Designing a minibinder against a HicA family toxin

This site on a HicA family addiction module toxin from Hyphomicrobiales poses a problem of mixed chemistry: nonpolar side chains, exposed backbone and charged groups lie close together across strands, loops and a helix. A 92-residue minibinder has to complement them in both shape and polarity.

Target sequence: MFTNSRDIKRRLEKEGWVLVRVTGSHHVFRNPKTGAIIPLPHPKKDLGQGLVWTIYKAAGWPRD

Starting binder: MKETSKLKDGTIVSLSLHQQKDSDGETIYYFMAEILKNGEKITLAYDVHNPKDPKYKKDFREIVELLGDPDIAKALNKQFDKLDKYLQKLVQ

Modelled complex:
Amino acid sequence: MFTNSRDIKRRLEKEGWVLVRVTGSHHVFRNPKTGAIIPLPHPKKDLGQGLVWTIYKAAGWPRD
Amino acid sequence: MKETSKLKDGTIVSLSLHQQKDSDGETIYYFMAEILKNGEKITLAYDVHNPKDPKYKKDFREIVELLGDPDIAKALNKQFDKLDKYLQKLVQ
Repeated sequence: MFTNSRDIKRRLEKEGWVLVRVTGSHHVFRNPKTGAIIPLPHPKKDLGQGLVWTIYKAAGWPRD
Repeated sequence: MKETSKLKDGTIVSLSLHQQKDSDGETIYYFMAEILKNGEKITLAYDVHNPKDPKYKKDFREIVELLGDPDIAKALNKQFDKLDKYLQKLVQ
């Protein structure tokens, strides 16, 4: 799993998630097809495995 | 620590507080929300950047409002208020 917020952000954007808000330490992405949101801590070099896994689940990504 | 609520429409809303170490050995605190509505599960994670700076409380409330469901937001905010008391004991 990617643990750097830059890599996660890039993948979200590539998959069509749209940045809709920046709040303090979070970039908030929305899936325009489902309306789901993912608040991503950014920039951050190491999000930690547990937090990354929660973001992966929210994005519908398999654990790798 | 986890809080769970069942809304009148059958929606289940839960919020849990987690901690882990980053690669530098610093403790990361984050909240995980899980919402089960109409057979669909929505997961949301929120990183507490600085638990000693209360600005994260306003940020959390703004983010849950983006979900677009005031009943879910109300439940999450109540759960957050309870779990935040526990977070403050951890970082004391």

All structures and binding effects here are a computational model's plausible estimates, not measurements. Each trial modifies the current lead, the best design so far, and is compared with it. Residues belong to the binder unless labelled as the target's.

1. Loop residue Ser23 hydrogen-bonds to target Asp46, while Ile28 in strand 3 grazes that target loop. Would Ser23Lys + Ile28Val be preferred over the starting design? Prediction: No, they bind about equally, and the start remains the current lead. Lys23 rests against target Asp46 without the hydrogen bonds, and Val28 makes no lasting contact, suggesting that those bonds contribute little.

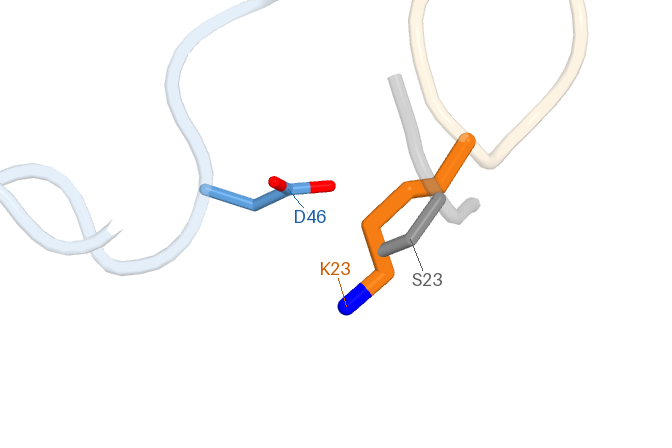
Ser23Lys beside target Asp46, with the old side chain gray, the new one orange and the target's residues blue. Each close-up shows one of several predicted models, with close polar atoms joined by dashes; a bond that most other predictions lack is treated as absent in the text.

2. In strand 4, Thr43 brushes target Ile37, Thr54 and Ala58, and Ala45 sits against target Thr54. Does Thr43Ile + Ala45Pro make the binder less effective? Prediction: No, more effective, and both are carried forward. Ile43 meets target Lys57 and Ala58, while Pro45 contacts target Thr54, Ile55 and Ala58. Fuller coverage of this helix probably outweighs a lost salt bridge between Asp47 and target Lys44, though neither substitution can be credited alone.

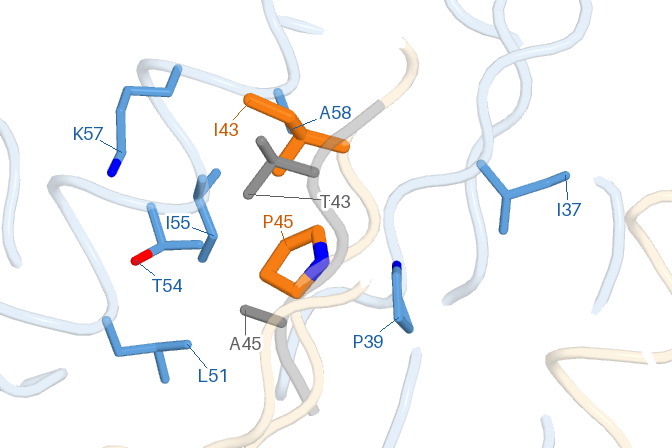
Thr43Ile + Ala45Pro with target Thr54, Ile55, Lys57 and Ala58.

3. Asp47 in strand 4 hydrogen-bonds to target His26 and lies against target Pro41 and Leu51. Gain, loss or no change from Asp47Ile? Prediction: Loss. Ile47 makes similar contacts, although Tyr30 slips off target Gly50. The contacts explain little, but an acid may better suit a position near target Lys44.

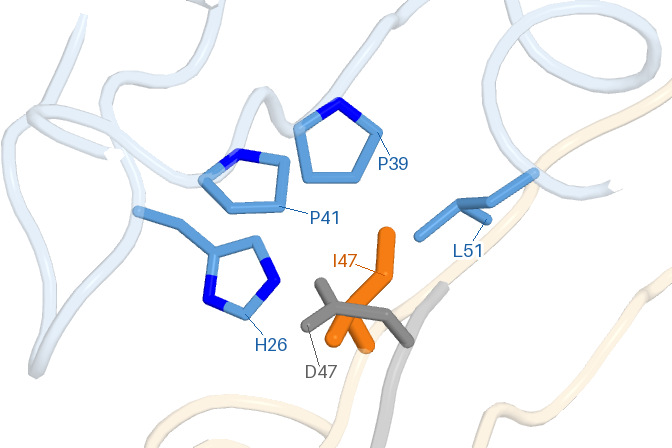
Asp47Ile with target His26, Pro39, Pro41 and Leu51.

4. Ile43 leans on target Lys57 and Ala58. Were the binder to carry Ile43Lys, how would it fare? Prediction: Likely far worse than the current lead. Lys43 puts a positive charge near target Lys57, presumably replacing favorable packing with repulsion.

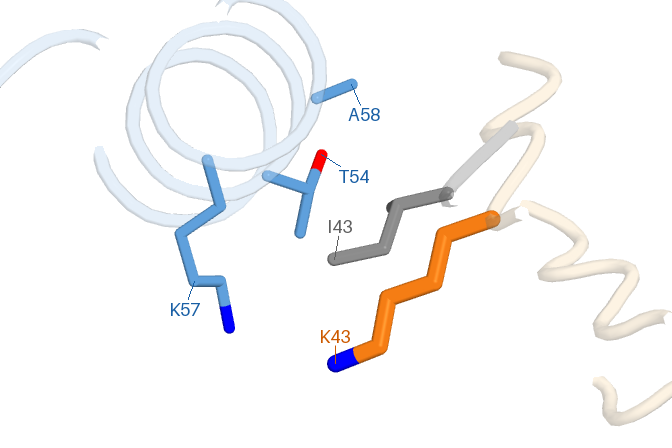
Ile43Lys with target Thr54, Lys57 and Ala58.

5. Asp22 in strand 2 has no lasting target contact, while Leu44 in strand 4 covers target Ile37 and Pro39. Is Asp22Leu + Leu44Pro worth making? Prediction: Probably not; binding is expected to fall. Leu22 only skims the target, and Pro44 keeps target Pro39 but loses target Ile37. Reduced nonpolar coverage is a plausible cause, though the two substitutions are not separated.

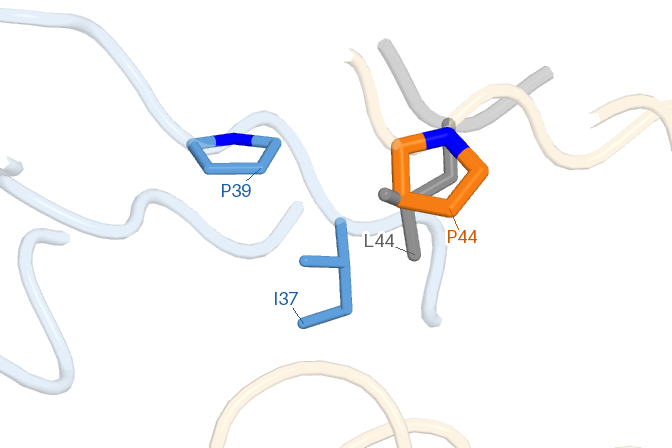
Leu44Pro with target Ile37 and Pro39.

6. Lys21 in strand 2 makes no persistent target contact, and Tyr46 in strand 4 rests on target His26. Does Lys21His + Tyr46His reduce affinity? Prediction: Yes, it does. His21 remains unengaged, His46 hardly reaches target His26, and Glu62 loses its salt bridge to target Arg21. The smaller ring at position 46 may fill the space less well.

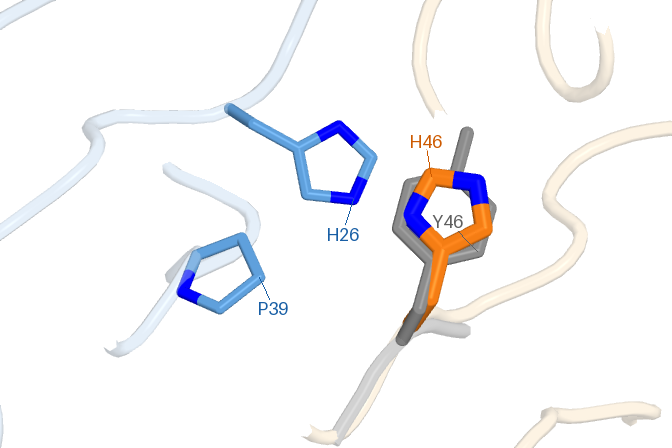
Tyr46His with target His26 and Pro39.

7. Tyr46 contacts target His26, and Leu66 in helix 1 contacts target Ile37. Would Tyr46Ser + Leu66Glu be preferred for engaging the target? Prediction: No, the current lead binds better. Glu66 forms salt bridges with target Arg21 and Arg30, but Ser46 scarcely meets target His26, and Pro45, Glu62 and Ile63 lose contacts. The new charge pairs apparently cannot offset these losses.

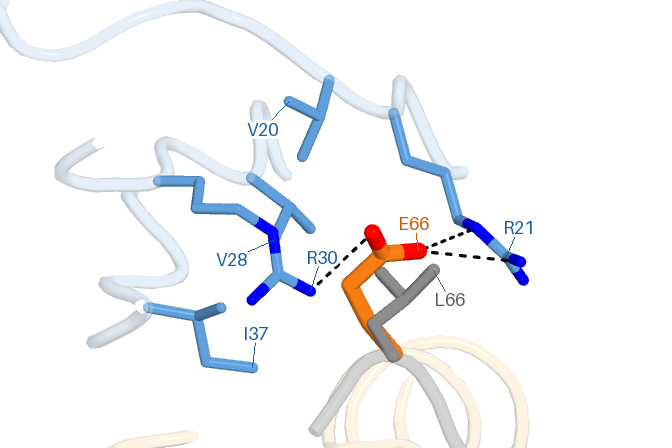
Leu66Glu with target Val20, Arg21, Val28, Arg30 and Ile37.

8. The ring of Tyr46 lies against target His26. Does Tyr46Pro render the binder less effective? Prediction: Yes, far less effective. No reliable bound arrangement emerges, so new contacts cannot be assigned. Proline removes both the aromatic ring and a backbone NH, and directly after Pro45 it may distort the strand.

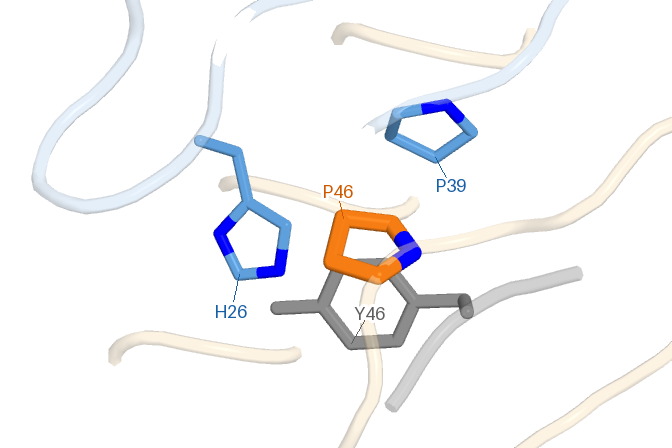
Tyr46Pro with target His26 and Pro39.

9. Pro45 nestles against target Thr54, Ile55 and Ala58. Gain, loss or no change from Pro45Leu? Prediction: A large loss. The complex cannot be modelled with confidence. Leucine is also nonpolar, so the likely difficulty is fitting its greater bulk against the target helix.

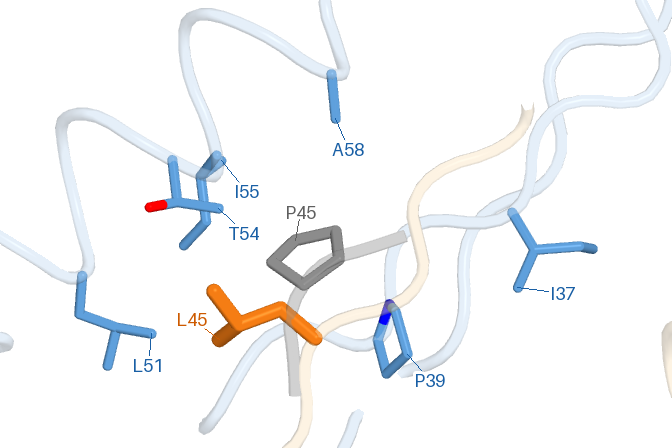
Pro45Leu with target Ile37, Pro39, Thr54, Ile55 and Ala58.

10. Pro45 offers a compact ring to the same target helix. How would a binder carrying Pro45Asn fare? Prediction: Likely worse than the current lead. Asn45 touches target Leu51 instead of target Thr54, Ile55 and Ala58. A polar amide seems ill suited to this largely nonpolar spot, even though Asp47 regains its salt bridge to target Lys44.

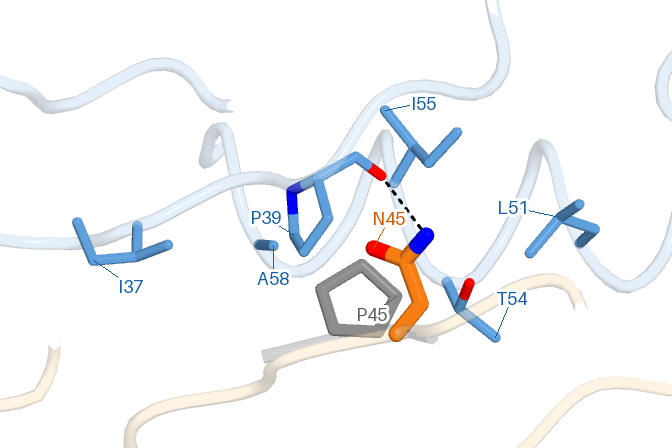
Pro45Asn with target Leu51, Thr54, Ile55 and Ala58.

11. Leu44 lies across target Ile37 and Pro39. Is Leu44Met worth making? Prediction: Probably, yes. A gain in binding is expected, and Met44 is carried forward. It touches the same residues, so the contacts alone do not explain the gain; its flexible, unbranched chain may fit them more closely.

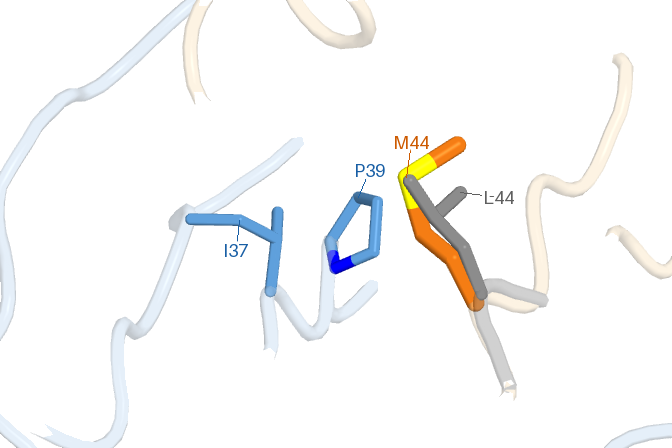
Leu44Met with target Ile37 and Pro39.

12. In strand 3, Ile28 grazes target Leu47, and Tyr30 covers target Gly50 and Leu51. Does Ile28Tyr + Tyr30Ala reduce affinity? Prediction: Yes, greatly. Ala30 loses hold of the target, Tyr28 only brushes target Leu51, and Gln20 loses its hydrogen bonds to the backbone of target Gly50 and Leu51. A ring at position 28 apparently cannot replace the one at 30.

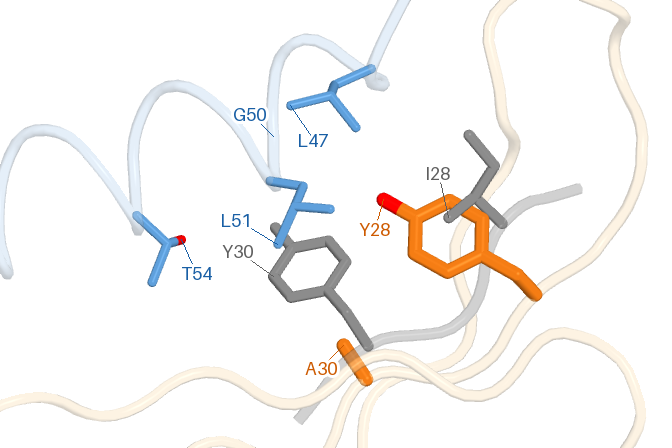
Ile28Tyr + Tyr30Ala with target Leu47, Gly50, Leu51 and Thr54.

13. Phe80 in helix 2 has no sustained target contact. Would Phe80Ala be preferred over the current lead? Prediction: Yes, it binds better and is kept. Ala80 is equally unengaged, but Pro45, Ile63 and Leu66 gain contacts while Tyr46 and Asp59 lose some. No direct contact explains the result; the binder may settle differently without the bulky ring.

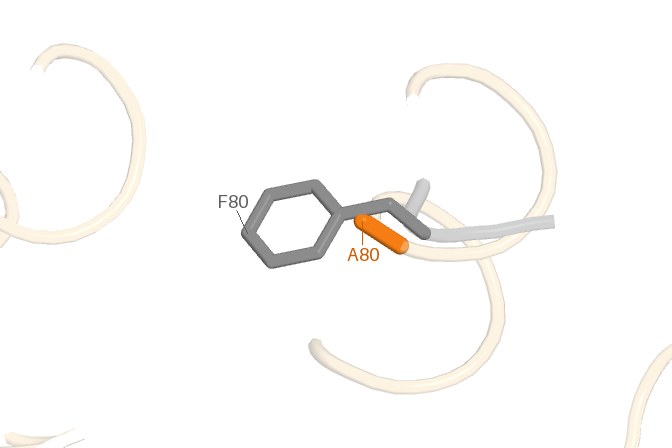
Phe80Ala, with no target residue near enough to draw.

14. Gln20 in strand 2 hydrogen-bonds to the backbone of target Gly50 and Leu51, and Ile63 in helix 1 contacts target His26, Val28 and Pro39. Does Gln20Lys + Ile63Thr make the binder less effective? Prediction: Yes, far less effective. Lys20 touches target Gly50 without those bonds. Thr63 hydrogen-bonds to target Arg21 but retains only target Pro39 of its former partners. Lost backbone bonding and lost nonpolar packing could both contribute.

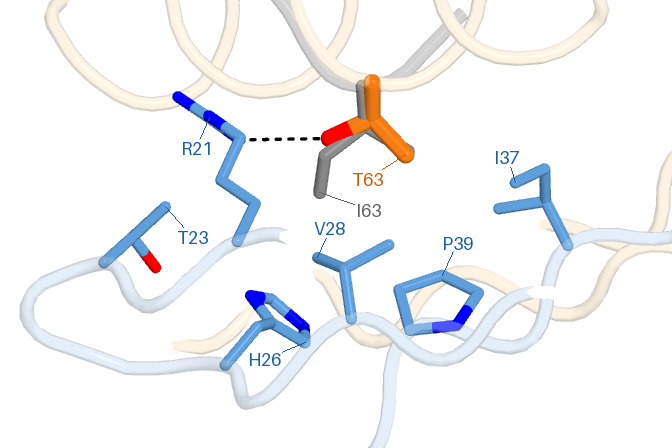
Ile63Thr with target Arg21, His26, Val28 and Pro39.

15. Tyr30 lies over target Gly50 and Leu51 and hydrogen-bonds to that glycine's backbone. Gain, loss or no change from Tyr30Ser? Prediction: A large loss. Ser30 makes only glancing contact with target Leu51. A hydroxyl seems insufficient without the ring's reach and surface, consistent with the alanine variant in trial 12.

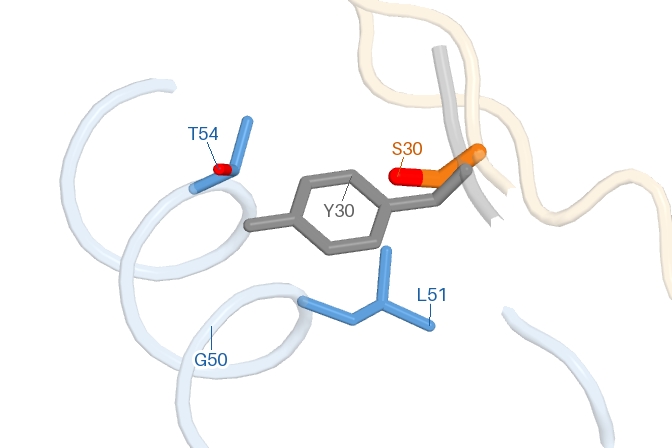
Tyr30Ser with target Gly50, Leu51 and Thr54.

16. Ile28 skims target Leu47 and Gly48, while Asp47 contacts target Pro41 and Leu51 and makes a backbone hydrogen bond to target His26. Were the binder to carry Ile28Lys + Asp47Glu, how would it fare? Prediction: Likely better than the current lead, so both are kept. Lys28 has no stable target contact, and Glu47 preserves the aspartate's interactions while adding a salt bridge to target Lys44. The longer acid plausibly helps, but its effect is not isolated.

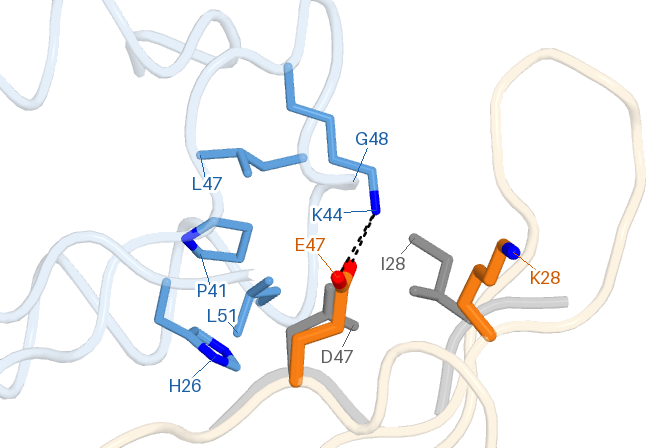
Ile28Lys + Asp47Glu with target His26, Pro41, Lys44, Leu47 and Leu51.

17. Loop residue His49 touches target Ser25, and Leu66 now rests on target Arg21, Val28 and Ile37. Is His49Lys + Leu66Glu worth making? Prediction: Not for binding; little change is expected, and the current lead stays. Lys49 only grazes target Gly24 and Ser25, while Glu66 keeps the packing and adds salt bridges to target Arg21 and Arg30. The cost of stripping water from these charges, or weaker contact at position 49, may cancel any benefit.

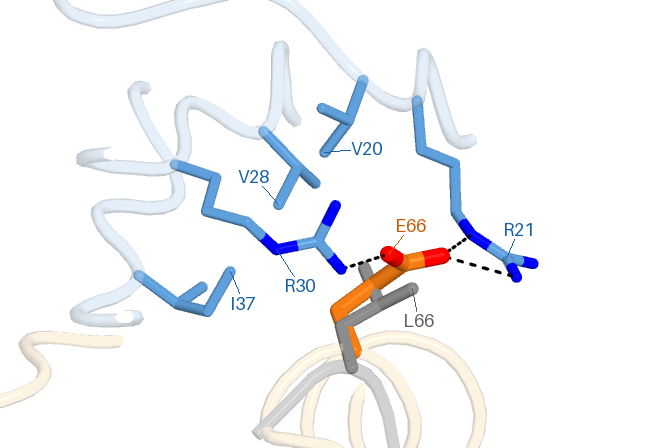
Leu66Glu with target Val20, Arg21, Val28, Arg30 and Ile37.

The best design overall comes from trial 16 and carries Ile28Lys + Thr43Ile + Leu44Met + Ala45Pro + Asp47Glu + Phe80Ala. It is predicted to bind far better than the start, with a confidently modelled interface.

Final binder: MKETSKLKDGTIVSLSLHQQKDSDGETKYYFMAEILKNGEKIIMPYEVHNPKDPKYKKDFREIVELLGDPDIAKALNKQADKLDKYLQKLVQ

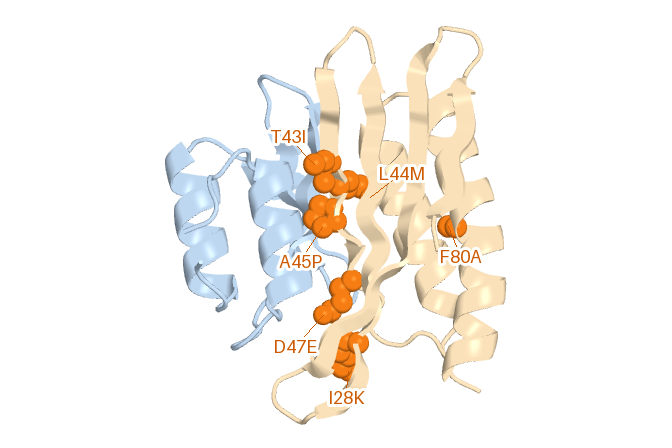
The final complex, with the target pale blue, the binder pale orange and side chains that differ from the start as orange spheres.

For this target, the predictions favor an interface built around binder strand 4. They prefer nonpolar isoleucine at 43 and compact proline at 45 against the target helix, methionine at 44 over target Ile37 and Pro39, tyrosine at 46 beside target His26, and an acid at 47 that reaches target Lys44. On one flank, they favor Gln20 and aromatic Tyr30 hydrogen-bonding to the backbone around target Gly50. On the other, nonpolar Ile63, Leu66 and Leu67 cover the target's strands. Away from the interface, alanine is preferred to phenylalanine at 80.

The predictions disfavor positive charge at 43, a bulky or polar residue at 45, proline at 46, isoleucine at 47 and a small side chain at 30. Paired substitutions also caution against proline at 44, smaller residues at 46, and lysine at 20 with threonine at 63. Added salt bridges from position 66 bring no predicted net gain in either pairing.